Mutating a nanobody against a Helicobacter protein

The target is a dihydroneopterin aldolase/epimerase domain-containing protein from Helicobacter.

Target sequence: MSNLTLNNSKQDSAHCVLESKPYTICLEDFILEVIIGILPSEREKAQKILINAEFIWNPKIQAQCEDSMNLDKREDFLDYRDLREFIKESFARQFGLLEEAQSYFYREIPLRFPQIKEFWIKITKLEIFEDCKVSIKINYQK

Starting nanobody, numbered sequentially along the chain: DVQLVESGGGLVQPGGSLRLSCAASESLSRFNNMAWYRQGPGEQRELVAVIIFNGDTNYADSVKGRFTISRDNAKNMVYLLMSNLRPEDTAVYYCNRNSPTPWGQGTQVTVSS

Predicted structure:
Amino acid sequence: MSNLTLNNSKQDSAHCVLESKPYTICLEDFILEVIIGILPSEREKAQKILINAEFIWNPKIQAQCEDSMNLDKREDFLDYRDLREFIKESFARQFGLLEEAQSYFYREIPLRFPQIKEFWIKITKLEIFEDCKVSIKINYQK
Amino acid sequence: DVQLVESGGGLVQPGGSLRLSCAASESLSRFNNMAWYRQGPGEQRELVAVIIFNGDTNYADSVKGRFTISRDNAKNMVYLLMSNLRPEDTAVYYCNRNSPTPWGQGTQVTVSS
């Protein structure tokens, strides 16, 4: 499904605003060692968690139609490094329940990253049980 | 790494105004999301406002309608105009690219009668 829209001025040289198709930034298999959980052992020792997430956004690219290949004129982008680092540093808060972390992300990510329209984050405790893993997933839509 | 230098803080009475400035050592066009944060005594650092390169902004609920973030890409500056200041706005204010480049020294804002 194409969502590309072009605006041209008929009086001037081609000047257009492109709202491209939605892009998804995927954070795949992001492993962290963090303090999380309500058990006394969890408060004392970091555990491995696995984070998977997708962030959906639409860049608004202003370019003259004849000048579309100039990357230095790209004005609207979303830096995946900032998303990764925000998620990583948020765990310094040493959340209790996984739901607390997800509630924090549900509130803060749309505030901090105005470009994002939709996202989901799945946080998995890798070491809580010998025979299964436990995760909490949250979905956000503007 | 970019260096960010905050200035413009000070002592102000409740209801007053201040404008904070953030000078960047590199072109701001390389950092789409720029933000102001603050940290009150004994508190964690919290987001105050964000501005992206196209001018879109978001604000924390506690400051909406009172604070305005802006940027001047030609001067490599980000600003925070604070109006109708309240004692709970007392904090060290920091500018950053919305996630962790090294934090600067910040600028102290104290709202007290």
């Amino acid at each position: 499904m194409s969502n590309l829209t072009l605006n041209n001025s008929k009086q001037d040289s081609a000047h257009c605003v492109l709202e491209s198709k939605p892009y998804t930034i995927c954070l795949e298999d992001f492993i962290l060692e963090v303090i999380i959980g309500i058990l006394p052992s969890e408060r004392e020792k970091a555990q491995k968690i696995l984070i998977n997430a997708e962030f959906i956004w639409n860049p608004k690219i202003q370019a003259q139609c004849e000048d579309s290949m100039n990357l230095d004129k790209r004005e609207d982008f979303l830096d995946y490094r900032d998303l990764r680092e925000f998620i990583k540093e948020s765990f310094a808060r040493q959340f209790g329940l996984l739901e607390e972390a997800q509630s924090y992300f549900y509130r803060e990510i749309p505030l901090r990253f105005p470009q994002i329209k939709e996202f989901w984050i799945k946080i998995t405790k890798l070491e809580i049980f010998e025979d299964c893993k436990v995760s909490i997933k949250i979905n956000y839509q503007k | 790494d970019v260096q960010l230098v905050e200035s413009g803080g000070g002592l102000v009475q409740p209801g007053g105004s201040l404008r904070l400035s953030c000078a960047a050592s590199e072109s701001l066009s390389r950092f789409n999301n720029m933000a102001w944060y603050r940290q009150g005594p004994g508190e964690q650092r919290e987001l105050v406002a964000v501005i992206i390169f196209n001018g879109d902004t978001n604000y924390a609920d506690s400051v909406k309608g009172r604070f305005t973030i802006s940027r001047d890409n030609a001067k490599n500056m980000v600003y925070l105009l604070m109006s109708n200041l309240r004692p709970e706005d007392t904090a060290v204010y920091y500018c950053n690219r919305n996630s962790p480049t090294p934090w600067g020294q910040g600028t102290q804002v104290t709202v007290s009668s």

All structures and binding outcomes here are computational predictions, and none has been measured.

The first variant carries N32S, I52T and P100R. In the starting binder, Asn32 in CDR1 lies against target Phe77 and hydrogen-bonds to its backbone, Ile52 in CDR2 rests on target Pro114 and Gln115, and Pro100 in CDR3 touches target Glu85. The prediction is an improvement, and this becomes the working design. Ser32 and Thr52 preserve the old contacts, while Arg100 forms salt bridges with target Asp79 and Asp82, despite the target's nearby Arg81. Binder Phe53 also gains contact with target Asp76 and Phe77, though binder Arg97 loses its bridge to Asp79. Charge pairing may help, but no single mutation can be credited.

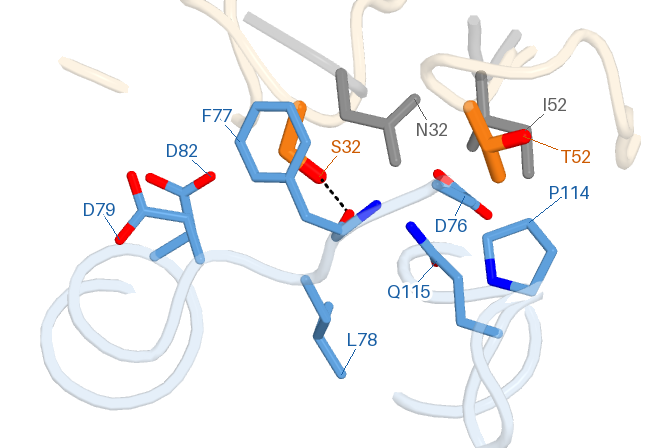
N32S and I52T near target Phe77, Pro114 and Gln115, with old side chains gray, new ones orange and target residues blue. Here and below, any dashes link polar atoms that lie close in one sampled model; some don't hold up in repeat predictions, and the text doesn't count them.

Next come S29Q and S99A. Binder Ser29 only grazes target Arg74 and Phe77, while Ser99 hydrogen-bonds to target Arg112. This variant is predicted to engage the target about as strongly as the working design, and is not kept. Gln29 stays peripheral and Ala99 finds no stable contact, suggesting that the serine's hydrogen bond is worth little.

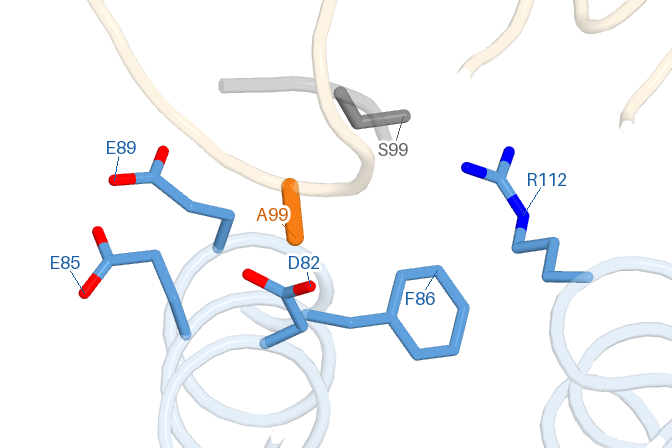
S99A near target Glu85, Phe86 and Arg112.

Now consider N33Y, N58A and N98S. Binder Asn33 hydrogen-bonds to target Gln115 and the Arg112 backbone. Binder Asn58 bonds to the backbone of target Pro110 and Leu111 and lies against Leu111 and Pro114, while binder Asn98 touches target Phe113. Predicted binding worsens sharply. The binder cannot be placed reliably, so its new contacts are unknown, but losing amides that grip the target backbone is a plausible cause.

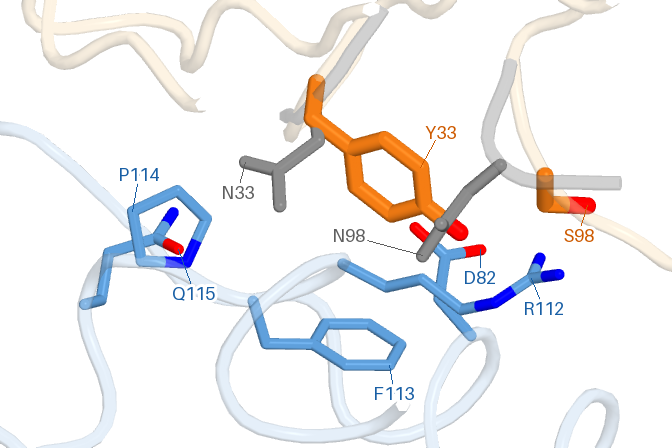
N33Y and N98S laid onto the working design's pose, near target Arg112, Phe113 and Gln115.

Let's turn to N98I with S99A, which replace the binder residues touching target Phe113 and Arg112, respectively. The pair greatly helps predicted binding and joins the working design. Ile98 nestles against target Asp82, Arg112 and Phe113, and Ala99 now meets target Glu85 and Phe86. Isoleucine probably suits the aromatic ring and the carbon stems of the charged residues. The earlier neutral variant containing S99A points toward Ile98, although the two mutations may cooperate.

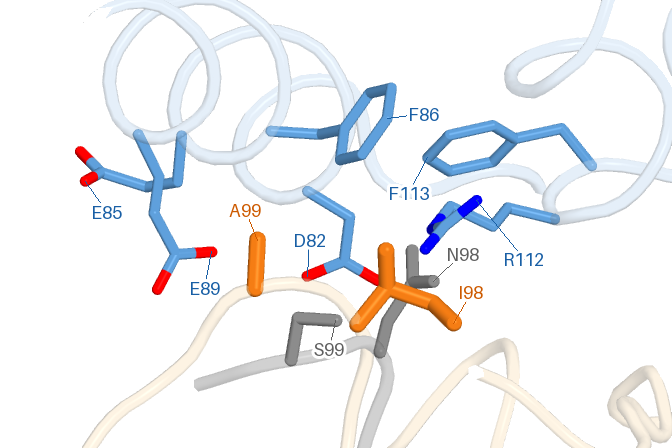
N98I and S99A among target Asp82, Glu85, Phe86, Arg112 and Phe113.

F53V and N58I both alter CDR2. Binder Phe53 lies against target Arg74, Asp76 and Phe77, with a backbone hydrogen bond to Asp76, and binder Asn58 holds the target's main chain. Modeling suggests that the binder loses much of its affinity. No dependable pose emerges, but valine has less reach than phenylalanine and an isoleucine side chain cannot hydrogen-bond, so either could be responsible.

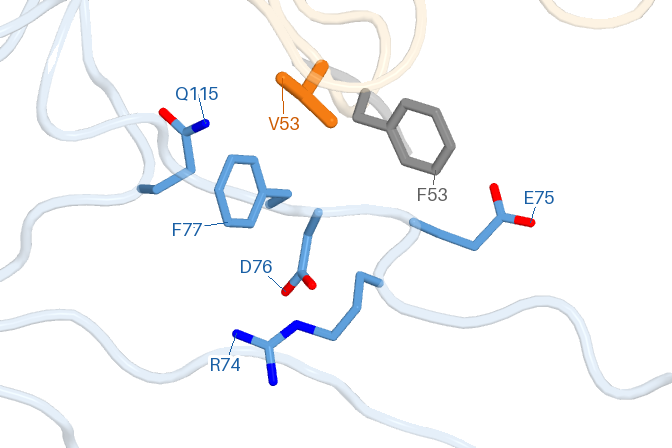
F53V near target Arg74, Asp76 and Phe77.

V50Y and A99E replace a valine resting on target Arg112 and Pro114 and the alanine beside target Glu85 and Phe86. In the calculations, they appear to compromise binding severely. The pose is uncertain, though tyrosine might crowd its site and glutamate might be repelled by the target's acidic helix.

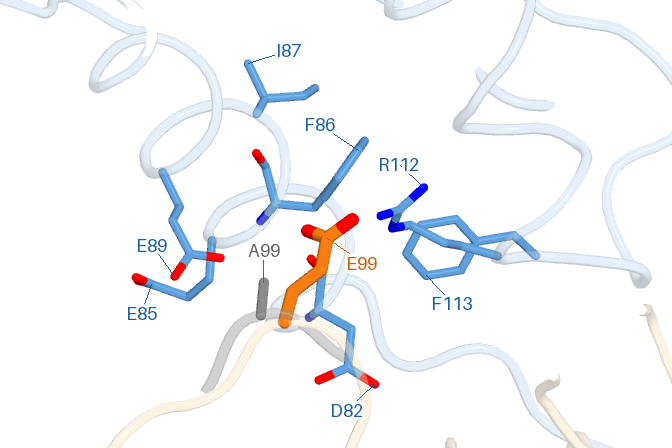
A99E overlaid on the working design's pose, near target Asp82, Glu85, Phe86 and Glu89.

F53I, N58V and R100N change the ring beside target Phe77, the amide bonded to target Pro110 and Leu111, and the arginine paired with target Asp79 and Asp82. The computed result is a large regression. Ile53 loses target Asp76, Val58 keeps its packing without the hydrogen bonds, and Asn100 merely brushes target Glu85 and Glu89. The remaining packing apparently cannot make up for the lost polar interactions.

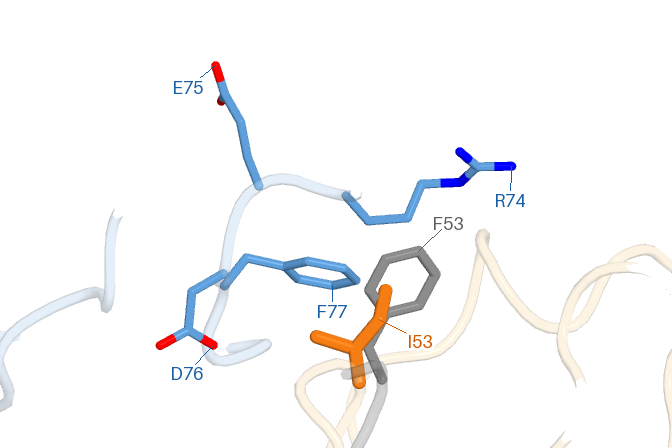
F53I near target Arg74, Asp76 and Phe77.

S32R and N58G replace binder residues that bond to the target backbone, the first at Phe77 and the second at Pro110 and Leu111. The variant is expected to engage the target far less strongly. Arg32 still touches target Phe77, but the backbone bonds vanish at both sites, and binder Phe53 loses its own contact with Phe77. Arginine is probably too long to reproduce serine's bond, and glycine has no side chain to offer.

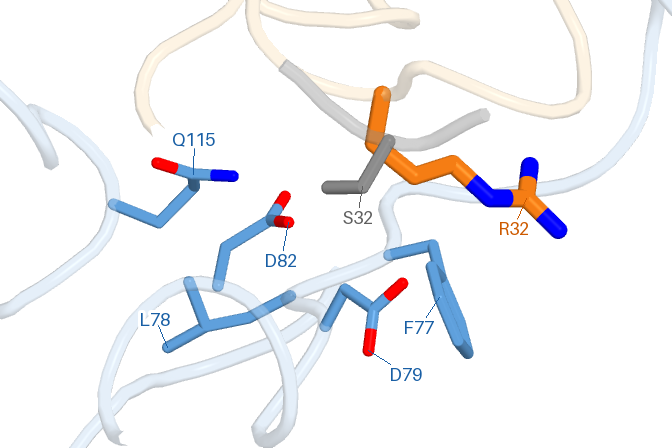
S32R near target Phe77, Asp79 and Gln115.

Take S32Q, F53V and N54H together. Binder Ser32 and Phe53 flank target Phe77, while Asn54 touches target Asp76. Modeled binding worsens greatly. Gln32 bonds to target Asp76 instead of the Phe77 backbone, Val53 scarcely reaches the target, and His54 meets target Lys60 and Asp76. The new contacts seem a poor exchange for the serine's bond and the aromatic ring.

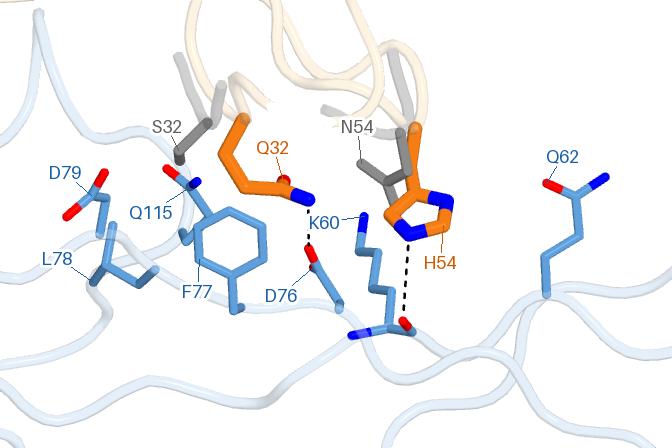
S32Q and N54H near target Lys60, Asp76 and Phe77.

Let's look at S32W and F53N, again replacing the binder residues around target Phe77. They badly hurt predicted binding. Trp32 makes no lasting contact, while Asn53 bonds to the backbone of target Glu75 and Phe77. Farther away, binder Ile98 loses target Asp82 and binder Arg100 loses target Asp79, so the binder may shift to accommodate the changes. New hydrogen bonds need not mean a better interface.

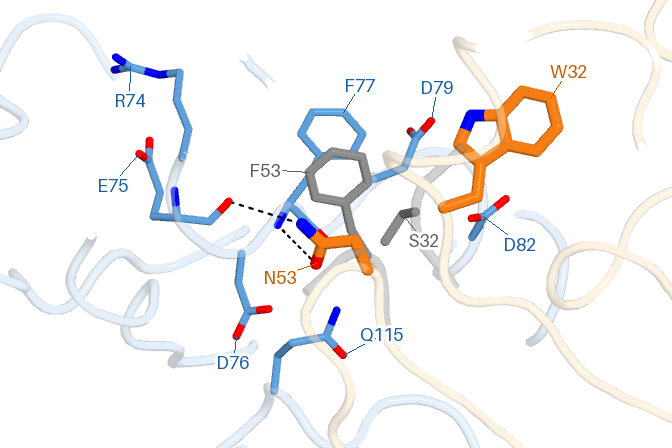
F53N and S32W near target Glu75, Asp76 and Phe77.

S29Q and N54I replace a serine that skims target Phe77 and the asparagine against target Asp76. Modeling suggests that the binder gains affinity, and both mutations enter the working design. Ile54 spreads across target Lys60, Arg74 and Asp76, although binder Phe53 gives up its backbone bond to Asp76. Gln29 remains marginal and was part of a neutral variant, so the likelier source is isoleucine lying along the long lysine and arginine side chains.

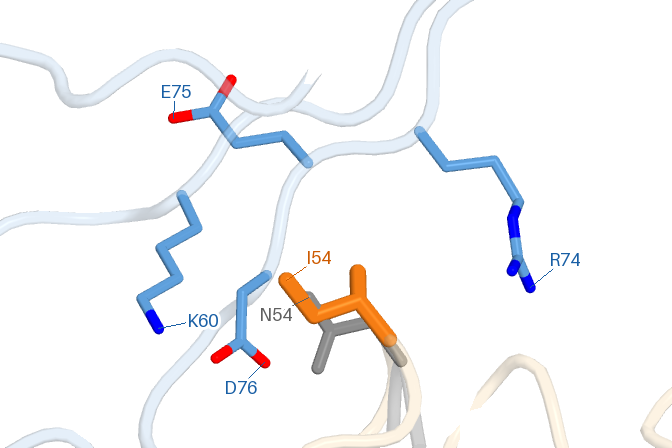
N54I among target Lys60, Arg74 and Asp76.

N33W, T52Y and N58W put large aromatics where smaller polar binder residues meet the target stretch from Pro110 to Gln115. The prediction is a steep regression from the working design. With no trustworthy pose, the reason is conjecture: the rings may not fit, and neither asparagine's amide remains.

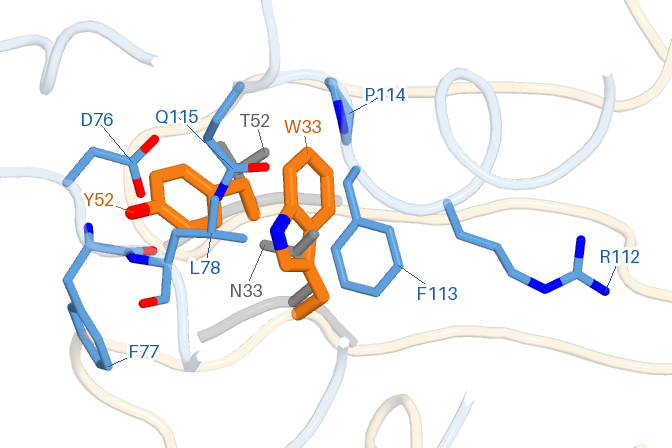
N33W and T52Y superimposed on the working design's pose, near target Arg112, Pro114 and Gln115.

I98V, A99L and R100Y rework CDR3, where Ile98 touches target Asp82, Arg112 and Phe113, Ala99 touches target Glu85 and Phe86, and Arg100 pairs with the target's aspartates. This variant is predicted to bind less strongly. Val98 loses target Arg112, and Leu99 exchanges target Phe86 for Asp82. Tyr100 reaches target Phe86 and Glu89 and hydrogen-bonds to Arg112, which may not repay the missing salt bridges.

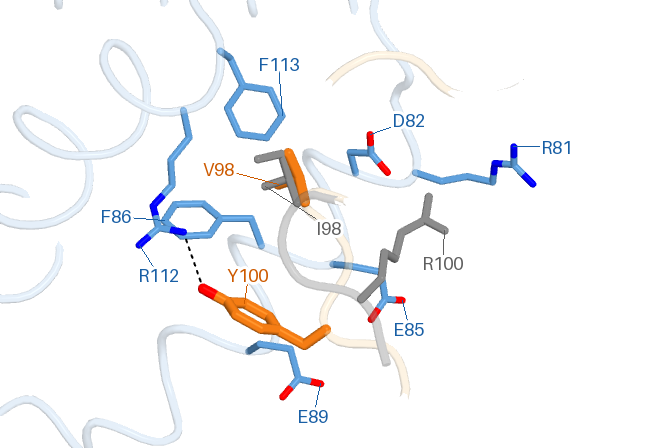
R100Y and I98V near target Asp82, Phe86, Glu89, Arg112 and Phe113.

Next are F31Y and N58H. Binder Phe31 hardly reaches target Phe77, whereas Asn58 bonds to the target backbone. Computed binding worsens sharply. Tyr31 stays at the margin, but His58 retains only a contact with target Leu111, and CDR3 loses some of its hold on the target's aspartates. Histidine can hydrogen-bond, so the result suggests that asparagine's geometry matters as well as its polarity.

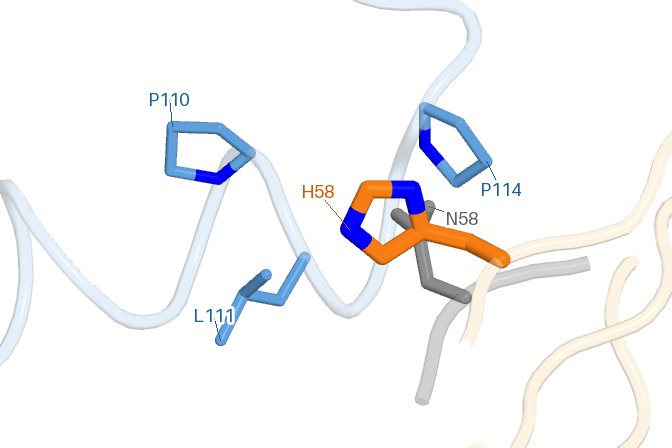
N58H near target Pro110, Leu111 and Pro114.

Let's examine V50A and A99F. Binder Val50 sits on target Arg112 and Pro114, and Ala99 on target Glu85 and Phe86. The pair does heavy damage to predicted binding. Ala50 no longer reaches target Pro114, Phe99 keeps only target Phe86, and binder Asn58 loses its bond to target Leu111. A gap at one site and extra bulk at the other may unseat the binder.

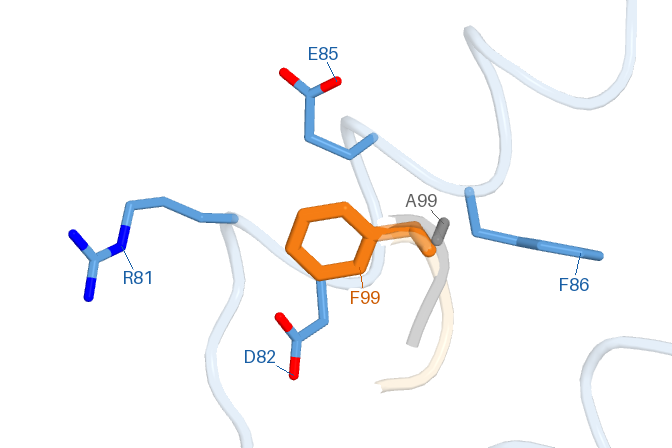
A99F near target Asp82, Glu85 and Phe86.

F31M, I54D and I98E replace the binder's peripheral phenylalanine and the isoleucines facing target Asp76 and Asp82. Modeling suggests a loss of affinity. Met31 has no stable contact and Asp54 only grazes target Lys60. Glu98 gains a salt bridge with target Arg112, but binder Ala99 loses its packing. Both sites mix acidic and basic target residues, which may explain why nonpolar side chains suit them better than negative charges.

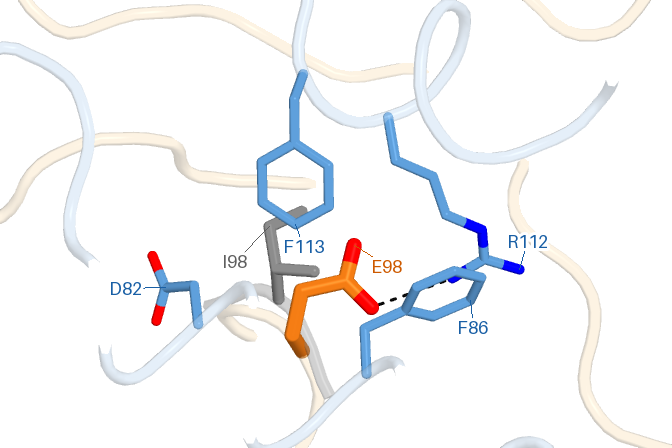
I98E among target Asp82, Phe86, Arg112 and Phe113.

F31D, F53L and R100Y alter binder Phe31, which brushes target Phe77, Phe53, which rests on it, and Arg100, which bridges to target Asp79 and Asp82. By the calculations, they appear to compromise binding. Asp31 and Leu53 make only glancing contacts, and Tyr100 touches target Glu89. Looser packing and the lost salt bridges are likely contributors.

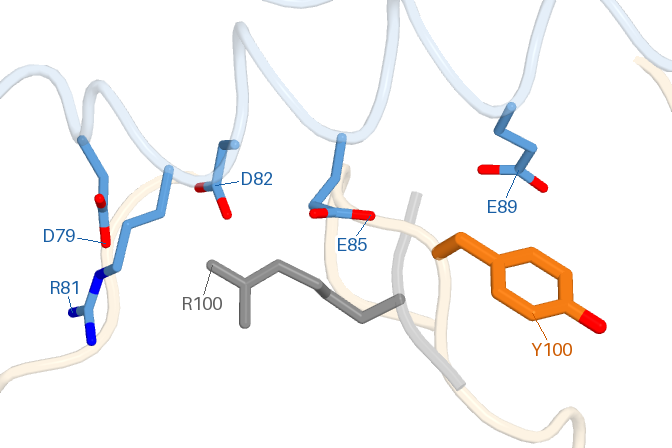
R100Y near target Asp79, Asp82 and Glu89.

The best design overall carries S29Q, N32S, I52T, N54I, N98I, S99A and P100R. Its interface is modeled with confidence, and it is predicted to bind far better than the starting nanobody.

Final sequence: DVQLVESGGGLVQPGGSLRLSCAASESLQRFSNMAWYRQGPGEQRELVAVITFIGDTNYADSVKGRFTISRDNAKNMVYLLMSNLRPEDTAVYYCNRIARTPWGQGTQVTVSS

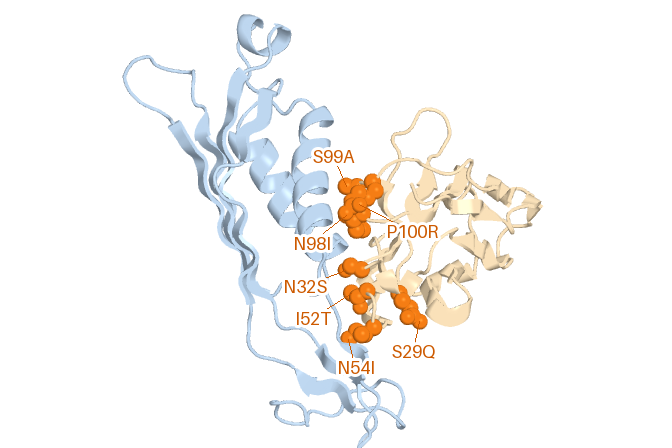
The final complex, with the target pale blue, the binder pale orange and the side chains that differ from the start as orange spheres.

The predictions favor short polar binder side chains that bond to the target's backbone: Ser32 to target Phe77, Asn33 to target Arg112, and Asn58 to target Pro110 and Leu111. Every variant replacing either asparagine fares much worse, although mutations always come in groups, so each positional preference is an inference.

Around these anchors, they favor closely fitted packing. That means an aromatic Phe53 on target Phe77, the modest Val50 and Thr52 on target Pro114, Ile54 along target Lys60, Arg74 and Asp76, Ile98 beside target Arg112 and Phe113, and a small Ala99 against target Glu85 and Phe86. Charge has its place at binder Arg100, facing target Asp79 and Asp82, and the unchanged binder Asp56 also pairs with target Lys60. Binder positions 29 and 31 offer little contact. The predictions disfavor long or bulky residues at the backbone anchors, enlarging position 99, resizing Val50, putting acids at positions 54 and 98, and giving up the Phe53 ring or the Arg100 charge.